Designing a helical minibinder against a SKP1 component POZ domain-containing protein

The site on this SKP1 component POZ domain-containing protein from Vitrella brassicaformis poses a problem of mixed chemistry. Its largely helical surface offers aromatic and aliphatic side chains to bury, with acidic and basic groups close beside them. A binder has to cover the greasy parts without cutting the charges off from water or a partner. All structures and binding outcomes here are computational predictions, not experimental measurements.

The target sequence is: MIKVQSADGELVEIPLEAARRSNVVKGILEGASDESQITLPIDAHLLNMVFHKYCGHYAGREIPVIKPPLQSTDHIGEVLLLEREVLGTADRQELYQVMKAADCLDLQSLLQLTYAAMACHIRFDQTGPAVALSKRSRLVKL

The starting binder, 75 residues forming two helices joined by a loop, is: DKAEEELDKLFQEFEEKSEEMQEKILELMTKSNGKDRKDRKKVIDQIGELVEELADSVEKLAKKLSEYIEEIEKQ

The two are predicted to dock like this:
């Protein structure tokens, strides 16, 4: 376990395996060679989402490669279900904050997931307005 | 009529912002193995702005659709 001080002043302990998935944290550990506390400019909630939830889901496993955003409804659903399962983001703003945290940590696999999930949310939003406009077309014809 | 034109305009703006964000995300996905974190951060910051703009556009569309439906129901 590694002790990390968050941007909001909380002490978060993360597994060493999870920490090593971040190129930034890995580099700090190798460079400092000290077991002292690490400070990261990331709120504790995001640190828990990244290092406990996301990395915990894939503990001891290879993280699969995520392909570019798909256009079909089934493929959009697969990516969005994966995001819910491994991150549980509440909305697009929280997903964006996770994306920024992954960028700060240089955690490539998480960056790819956040990119794919964001693209799928945009496509889902496009179908939402399209559905609403379809209802409008029906009403106009009545 | 004017209500339909305004809705078409709002929908077109939503589509344009959606396409812009899709292009930026594709740039990140094709360059995510790239070496320049400064350029990546810049695009991610732009995505943050687009997230807010798309949320505003969805709200405007929903509000305008509600107003349009109410007006039709009066006829």
């Amino acid at each position: 376990m590694i002790k990390v001080q968050s941007a909001d002043g909380e002490l978060v302990e993360i597994p060493l395996e999870a920490a090593r998935r971040s190129n930034v944290v890995k580099g700090i550990l190798e460079g400092a060679s000290d077991e002292s506390q690490i400070t990261l400019p990331i709120d504790a909630h995001l640190l828990n989402m990244v290092f406990h939830k996301y990395c915990g889901h894939y503990a001891g496993r290879e993280i699969p490669v995520i392909k570019p955003p798909l256009q079909s409804t089934d493929h959009i659903g697969e990516v969005l279900l994966l995001e819910r399962e491994v991150l549980g983001t509440a909305d697009r703003q929280e997903l964006y904050q996770v994306m920024k945290a992954a960028d700060c940590l240089d955690l490539q696999s998480l960056l790819q997931l956040t990119y794919a999930a964001m693209a799928c949310h945009i496509r889902f939003d496009q179908t939402g307005p399209a559905v609403a406009l379809s209802k409008r077309s029906r009403l106009v014809k009545l | 009529d004017k209500a339909e034109e305004e809705l078409d305009k709002l929908f077109q703006e939503f589509e344009e912002k959606s396409e812009e964000m899709q292009e930026k995300i594709l740039e990140l996905m094709t360059k995510s193995n790239g070496k320049d974190r400064k350029d990546r951060k810049k695009v991610i910051d732009q995505i943050g702005e687009l997230v807010e703009e798309l949320a505003d556009s969805v709200e405007k569309l929903a509000k305008k659709l509600s107003e349009y439906i109410e007006e039709i129901e009066k006829q």

Each design adds mutations to the parent, the best binder so far, and is compared with it. Mutations always refer to the binder.

The first design carries L54F, on the second helix, where Leu54 has no consistent contact with the target. It ranks lower than the parent. The phenylalanine does reach the target's Arg92 and Ile122, but the binder's Met29 loses touch with target Pro69. A rigid ring may take up more room than is available here, so that the new contact comes at the expense of fit elsewhere.

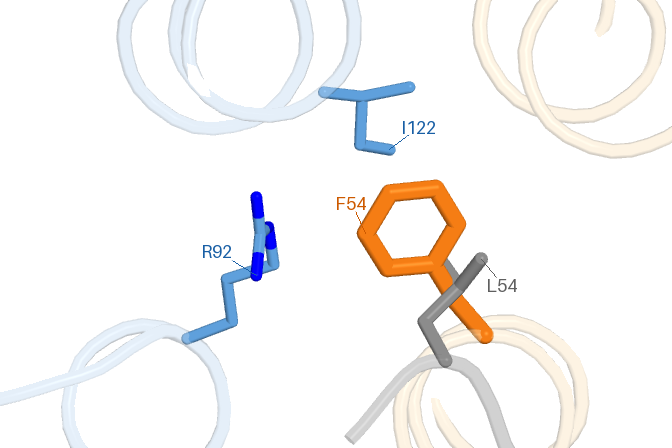
L54F is shown with target Arg92 and Ile122, with the old side chain in gray, the new one in orange and target residues in blue. Only one of the repeated predictions is pictured each time, with dashes for its possible hydrogen bonds; the description keeps to bonds found in a majority of the models.

F14N replaces a ring on the first helix that lies against the target's Asp125, Gln126 and Pro129. The calculation disfavors it. Asparagine finds no lasting partner, and the contact between binder Met29 and target Pro69 again disappears. Although this patch is partly polar, it seems to need a broad nonpolar face over it, which a short amide cannot supply.

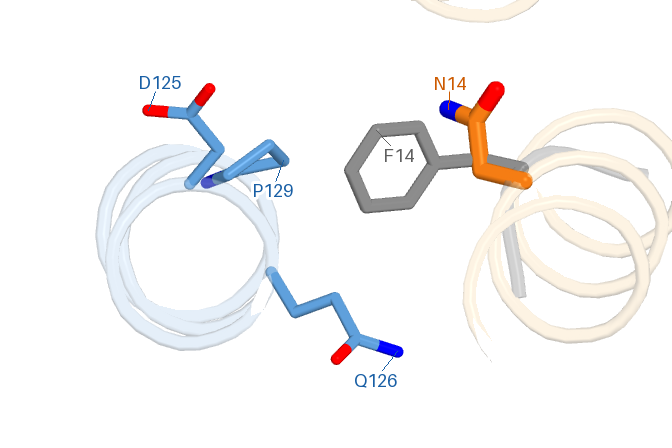
F14N is shown with target Asp125, Gln126 and Pro129.

On the second helix, I44A trims a residue that nestles among the target's Tyr96, Met99 and Asp103 and hydrogen-bonds to Tyr96 through its backbone. This is predicted to impair binding severely, and no reliable bound arrangement emerges. Alanine has the same backbone groups and suits a helix well, so the likely cause is the loss of buried hydrocarbon. Ile44 looks like an anchor.

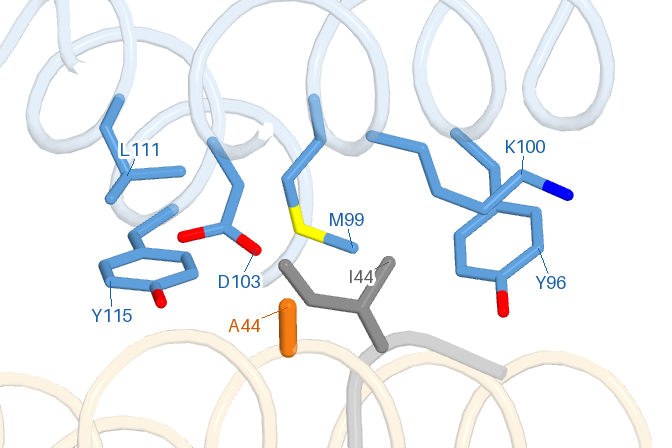
I44A is shown with target Tyr96, Met99, Asp103 and their neighbors.

F11H+S18M+R40Q changes both helices. In the parent, Phe11 rests on target Pro129, Ser18 lies against target Gln126, and Arg40 forms salt bridges with target Asp103 and Asp106 while touching Leu111. The combination ranks far lower. His11 makes no regular contact, Met18 meets target Ile122, and Gln40 manages only a hydrogen bond to Asp103. The binder's Arg37 picks up a salt bridge to Asp106 but gives up its bond to the backbone of target Cys104. Removing a positive charge from this acidic patch is a plausible cost, though it cannot be separated from the other mutations.

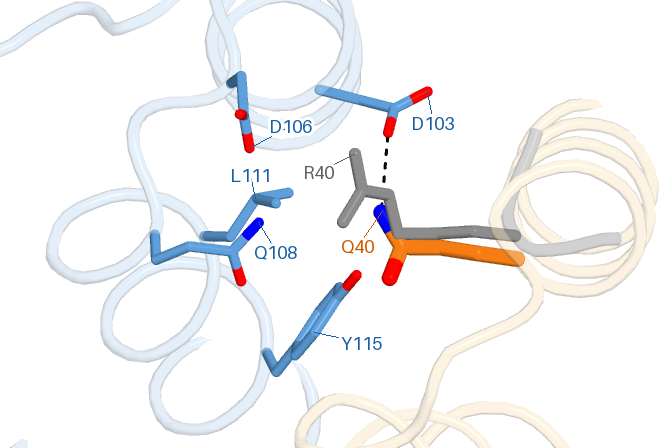
R40Q is shown with target Asp103, Asp106, Gln108, Leu111 and Tyr115.

L28S puts a small polar residue late in the first helix, where Leu28 leans on the target's Tyr115. It is computed to be unfavorable. Serine still touches the tyrosine, and binder Glu15 gains a hydrogen bond to target Gln126, while Met29 comes away from target Pro69. Presumably serine covers much less of the ring than leucine does, and it is also a poorer helix former.

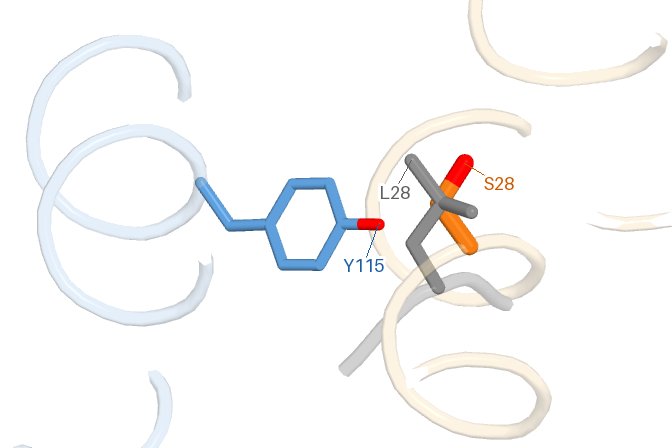
L28S is shown with target Tyr115.

F14Y+R37K+I44V makes three conservative substitutions. Phe14 covers the target's patch around Gln126, and Ile44 sits against target Tyr96, Met99 and Asp103. Arg37, early in the second helix, hydrogen-bonds to the backbone of target Asp103 and Cys104 and lies against Asp106. The calculation strongly disfavors the design and cannot place the binder with confidence. With no contacts to inspect, the blame cannot be assigned, but chemically modest changes can evidently carry a large predicted cost together.

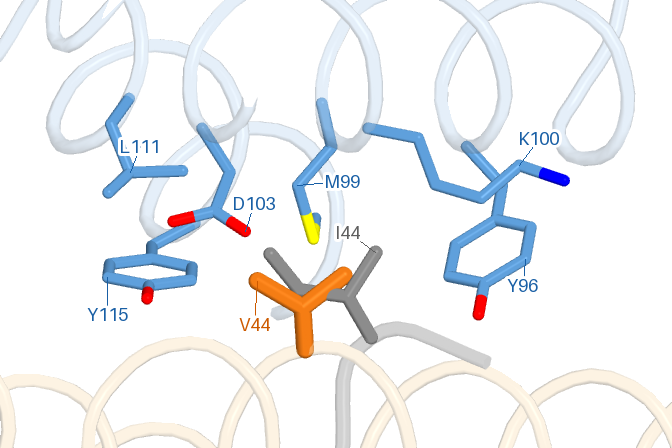
I44V is shown with target Tyr96, Met99, Lys100, Asp103, Leu111 and Tyr115.

F14Y by itself adds only a hydroxyl to the ring that contacts target Asp125, Gln126 and Pro129. The design ranks lower, though by less than the triple mutant. Tyr14 merely grazes the target's Ile122, Asp125 and Gln126, and binder Met29 loses target Pro69. The hydroxyl may keep the ring from seating properly. Taken with F14N, this suggests that the position needs a ring that is also wholly nonpolar.

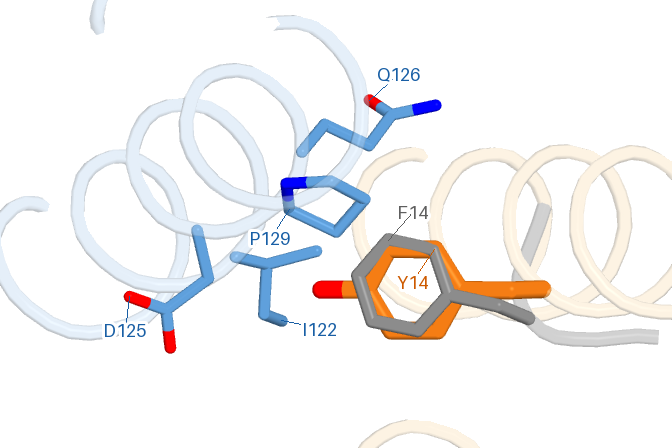
F14Y is shown with target Ile122, Asp125, Gln126 and Pro129.

V51S alters a second-helix valine that sits against the target's Arg92 and Met118. Predicted binding is essentially unchanged, and the parent is retained. Serine hydrogen-bonds to Arg92, with a backbone-mediated bond as well. Elsewhere, binder Met21 reaches Met118, and Arg37 trades its bond to the target's Cys104 backbone for a salt bridge with Asp103. The polar gains seem roughly to repay the lost valine packing.

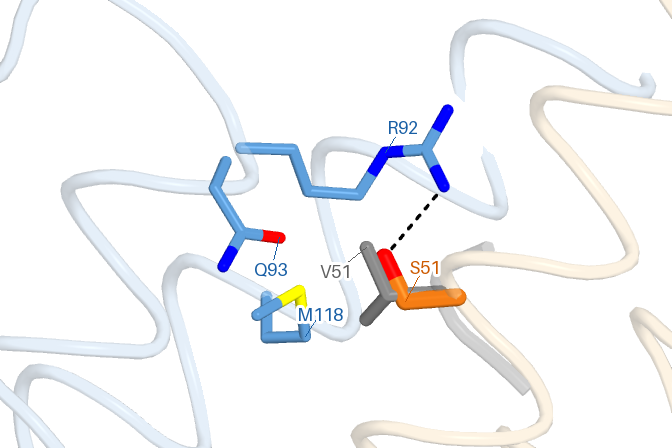
V51S is shown with target Arg92, Gln93 and Met118.

The next design is Q22E+K24E+I72A. On the first helix, Gln22 hydrogen-bonds to the backbone of target Ala119 and touches Ala119 and Ile122, whereas Lys24 has no stable contact. Ile72, near the binder's C terminus, just brushes target Val140. The set is predicted to impair binding. Glu22 forms a salt bridge with target Arg123 in place of the glutamine's contacts, and neither Glu24 nor Ala72 engages the target. A carboxylate cannot donate a hydrogen bond to a backbone carbonyl as an amide can, which may be part of the cost, although the other mutations could contribute.

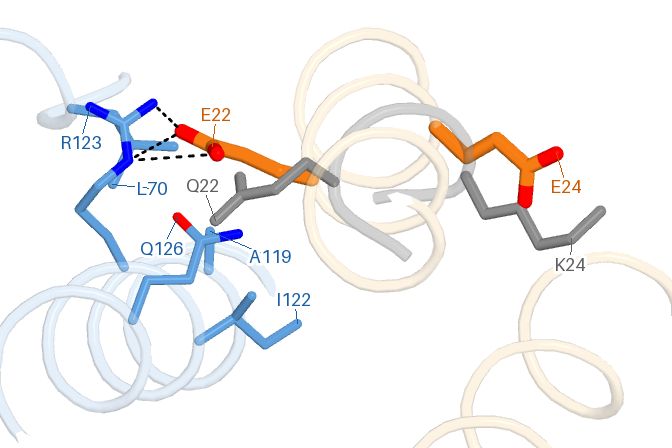
Q22E and K24E are shown with target Leu70, Ala119, Ile122, Arg123 and Gln126.

I69F enlarges a residue late in the second helix that has no regular contact with the target. It ranks about level with the parent and is not kept. The ring only skims target Leu133, and binder Gln22 gains a hydrogen bond to target Gln126. The added bulk probably buries too little surface to matter.

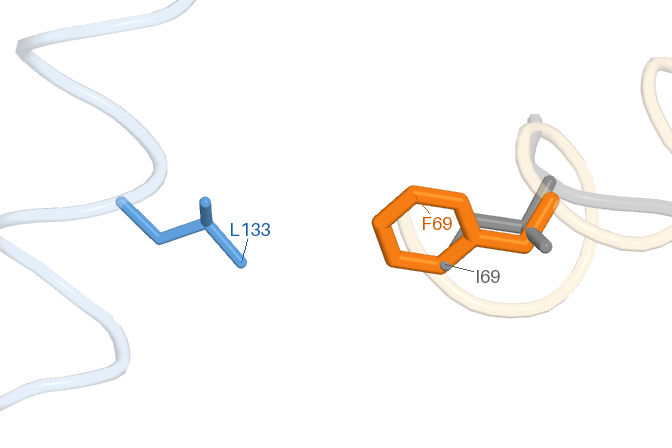
I69F is shown with target Leu133, with the old binder superimposed on the new pose.

In L7R+I25F+R40K, Leu7 starts with no consistent target contact. Ile25 fits against the target's Tyr115, Met118 and Ala119, and Arg40 pairs with target Asp103 and Asp106. The result is computed to be highly unfavorable, with no dependable model of the complex. Phenylalanine could crowd the space that Ile25 occupies, and lysine keeps the charge of Arg40 without its broad hydrogen-bonding group. Neither explanation is tested separately, and L7R may also matter.

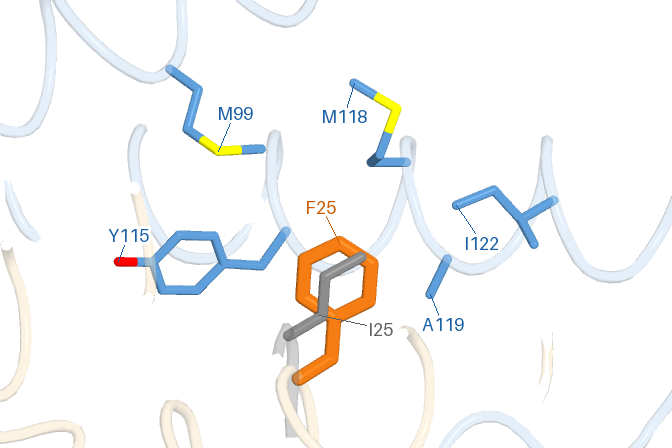
I25F is shown with target Met99, Tyr115, Met118, Ala119 and Ile122.

M21A+D45W+Y68D alters Met21, which lies on target Ile122, along with Asp45, which lightly touches target Tyr96, and Tyr68, which has no persistent contact. This design falls far lower in the ranking, and its placement on the target is uncertain. Shortening the methionine could leave a gap, tryptophan could clash, and aspartate could weaken the second helix. There are no new contacts to decide among these possibilities.

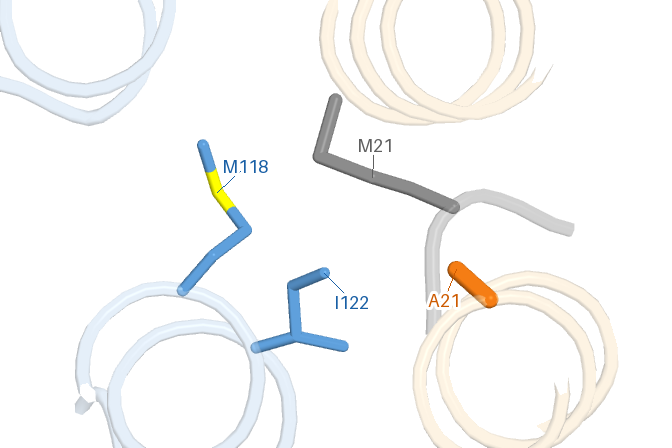
M21A is shown with target Met118 and Ile122.

E4L+R37K+I44V combines a change at Glu4, which does not engage the target, with changes at Arg37, bonded to the target's Asp103 and Cys104 backbone, and Ile44, seated by target Tyr96. A large loss of binding is predicted. Leu4 stays out of contact, and Lys37 touches target Asp106 but lacks the backbone bonds. Val44 keeps the isoleucine's partners and adds target Lys100, while binder Leu26 reaches target Pro69. Both designs containing R37K+I44V fare very poorly, which casts suspicion on the pair without singling out either member. A residue can also keep its neighbors while filling the space less well.

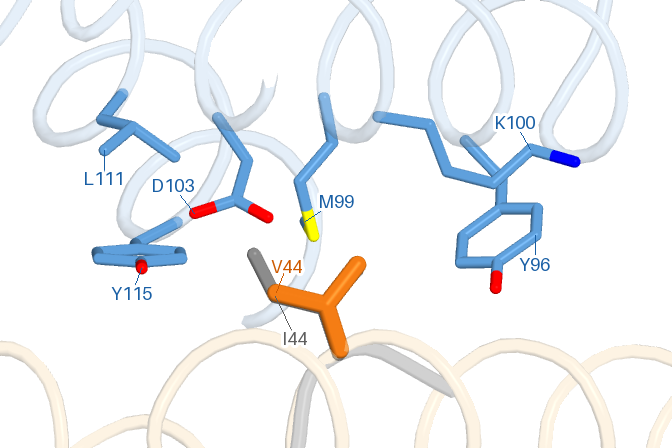
I44V is shown with target Tyr96, Met99, Lys100, Asp103, Leu111 and Tyr115.

S18Y+R37M+I69V changes Ser18 beside target Gln126, Arg37 at the target's Asp103 and Cys104 backbone, and Ile69, which has no settled partner. It is disfavored by the calculation, and the binder shifts on the target. Tyr18 hydrogen-bonds to the backbone of target Ala119 and lies against Arg123, Val69 meets target Arg136, and Met37 retains only the contact with Asp106. Methionine cannot reproduce arginine's hydrogen bonds, but the bulky tyrosine could equally be what displaces the binder.

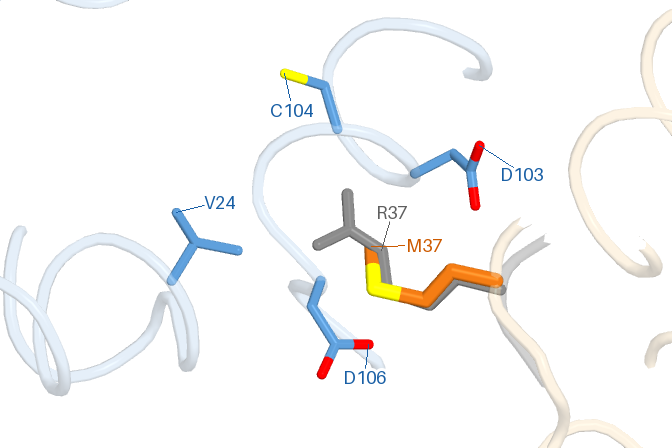
R37M is shown with target Val24, Asp103, Cys104 and Asp106.

S32A removes a hydroxyl from the binder's loop, where Ser32 makes glancing contact with target Gln108 and Tyr115. The mutation is computed to be unfavorable. Alanine still brushes Tyr115, but the packing rearranges: binder Ile25 leaves target Tyr115 and Met118 for Ile122, which binder Met21 loses and Leu54 gains. Arg37 also meets target Val24. The serine's own contacts hardly explain the result, so it may act by shaping the loop and setting how the helices lie.

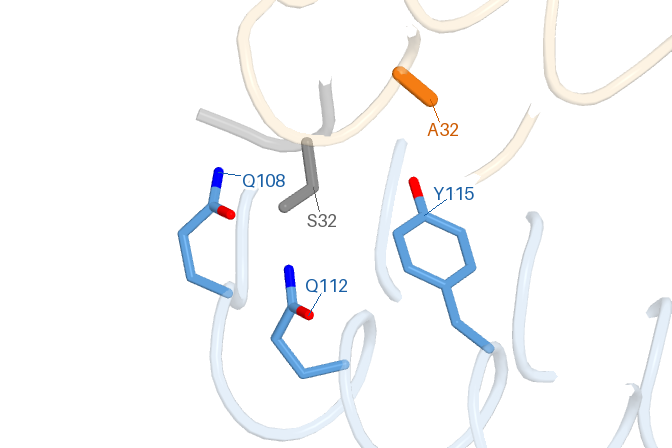
S32A is shown with target Gln108, Gln112 and Tyr115.

V51N substitutes an amide for the valine against target Arg92 and Met118. It is predicted to improve binding and becomes the new parent. Asn51 hydrogen-bonds to the target's Arg92 and Gln93. Along the first helix, Glu15 gains a hydrogen bond to target Gln126, Glu19 a salt bridge to Arg123, and Met21 a contact with Met118. Serine also bonded to Arg92 and only broke even, so polarity alone seems insufficient. The longer amide probably reaches this polar edge better while filling more of the space left by valine.

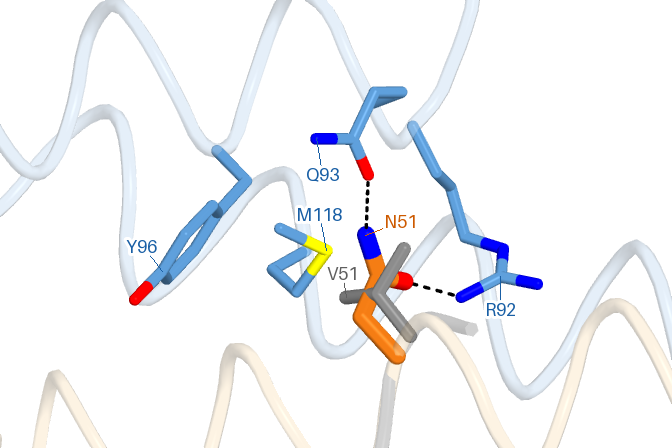
V51N is shown with target Arg92, Gln93, Tyr96 and Met118.

D8K, made on the V51N parent, reverses a charge early in the first helix, where Asp8 has no consistent target contact. The calculation sees no real difference, so the aspartate stays. Lys8 finds no partner either, and binder Leu54 loses a contact with target Arg92. Both side chains probably spend most of their time in solvent.

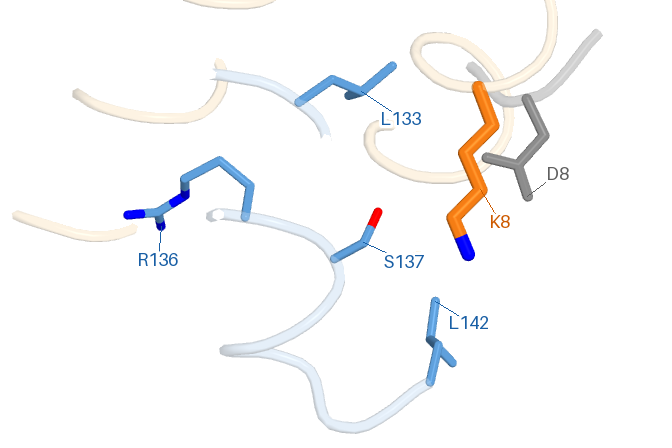
D8K is shown with target Leu133, Arg136, Ser137 and Leu142.

I47V+V58S+S66Y falls entirely on the second helix. Ile47 rests against target Tyr96, while Val58 and Ser66 have no stable contact with the target. The design is favored by the calculation, and all three mutations are carried forward. Val47 still touches Tyr96, and neither Ser58 nor Tyr66 engages the target. Binder Ile72 gains target Leu139, and Met21 loses Met118. These contacts do not explain the gain well. The helices may settle a little differently, but no single mutation can be credited.

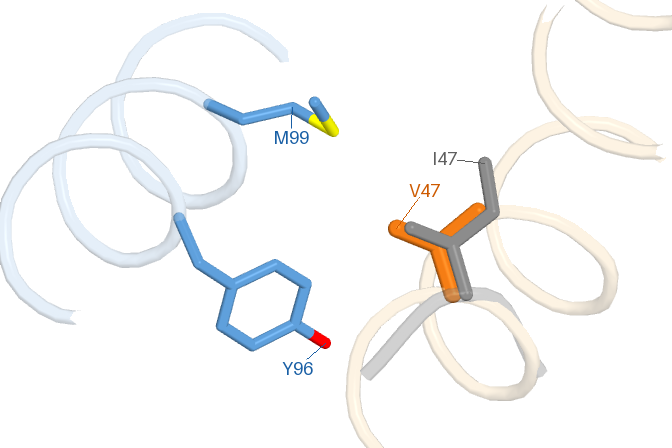
I47V is shown with target Tyr96 and Met99.

The best design overall is therefore I47V+V51N+V58S+S66Y, which ranks far higher than the starting binder and has a confidently predicted interface.

Its sequence is: DKAEEELDKLFQEFEEKSEEMQEKILELMTKSNGKDRKDRKKVIDQVGELNEELADSSEKLAKKLYEYIEEIEKQ

In this model Asn51 bonds to both the side chain and backbone of target Arg92, though no longer to Gln93. The binder's ends also engage the target, with Leu7 on Leu133, Tyr68 on Arg136, and Ile72 on Leu139 and Val140. Binder Asp8 now forms a salt bridge with Arg136, although reversing its charge made little difference in the earlier parent.

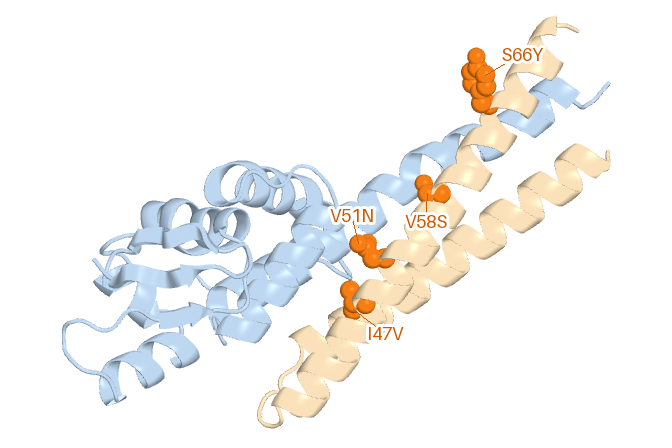
The whole final complex is shown with the target in pale blue, the binder in pale orange and the side chains that differ from the start as orange spheres.

For this target, the predictions favor a well-fitted hydrophobic strip with polar partners at its edges. Single mutations support isoleucine at binder position 44 against target Tyr96 and Met99, phenylalanine at 14 over Asp125 and Gln126, leucine at 28 on Tyr115, serine at 32 in the loop, and asparagine at 51 beside Arg92. Contacts and combined mutations argue, less directly, for keeping the binder's Phe11, Met21, Ile25 and Met29 as nonpolar packing, Gln22 for the target's Ala119 backbone, and Arg37 and Arg40 at the acidic patch of Asp103 and Asp106. The calculations discourage cutting back position 44, adding polarity at 14 or 28, and putting phenylalanine at 54. A new contact is not enough on its own, since several designs gain one and still rank lower.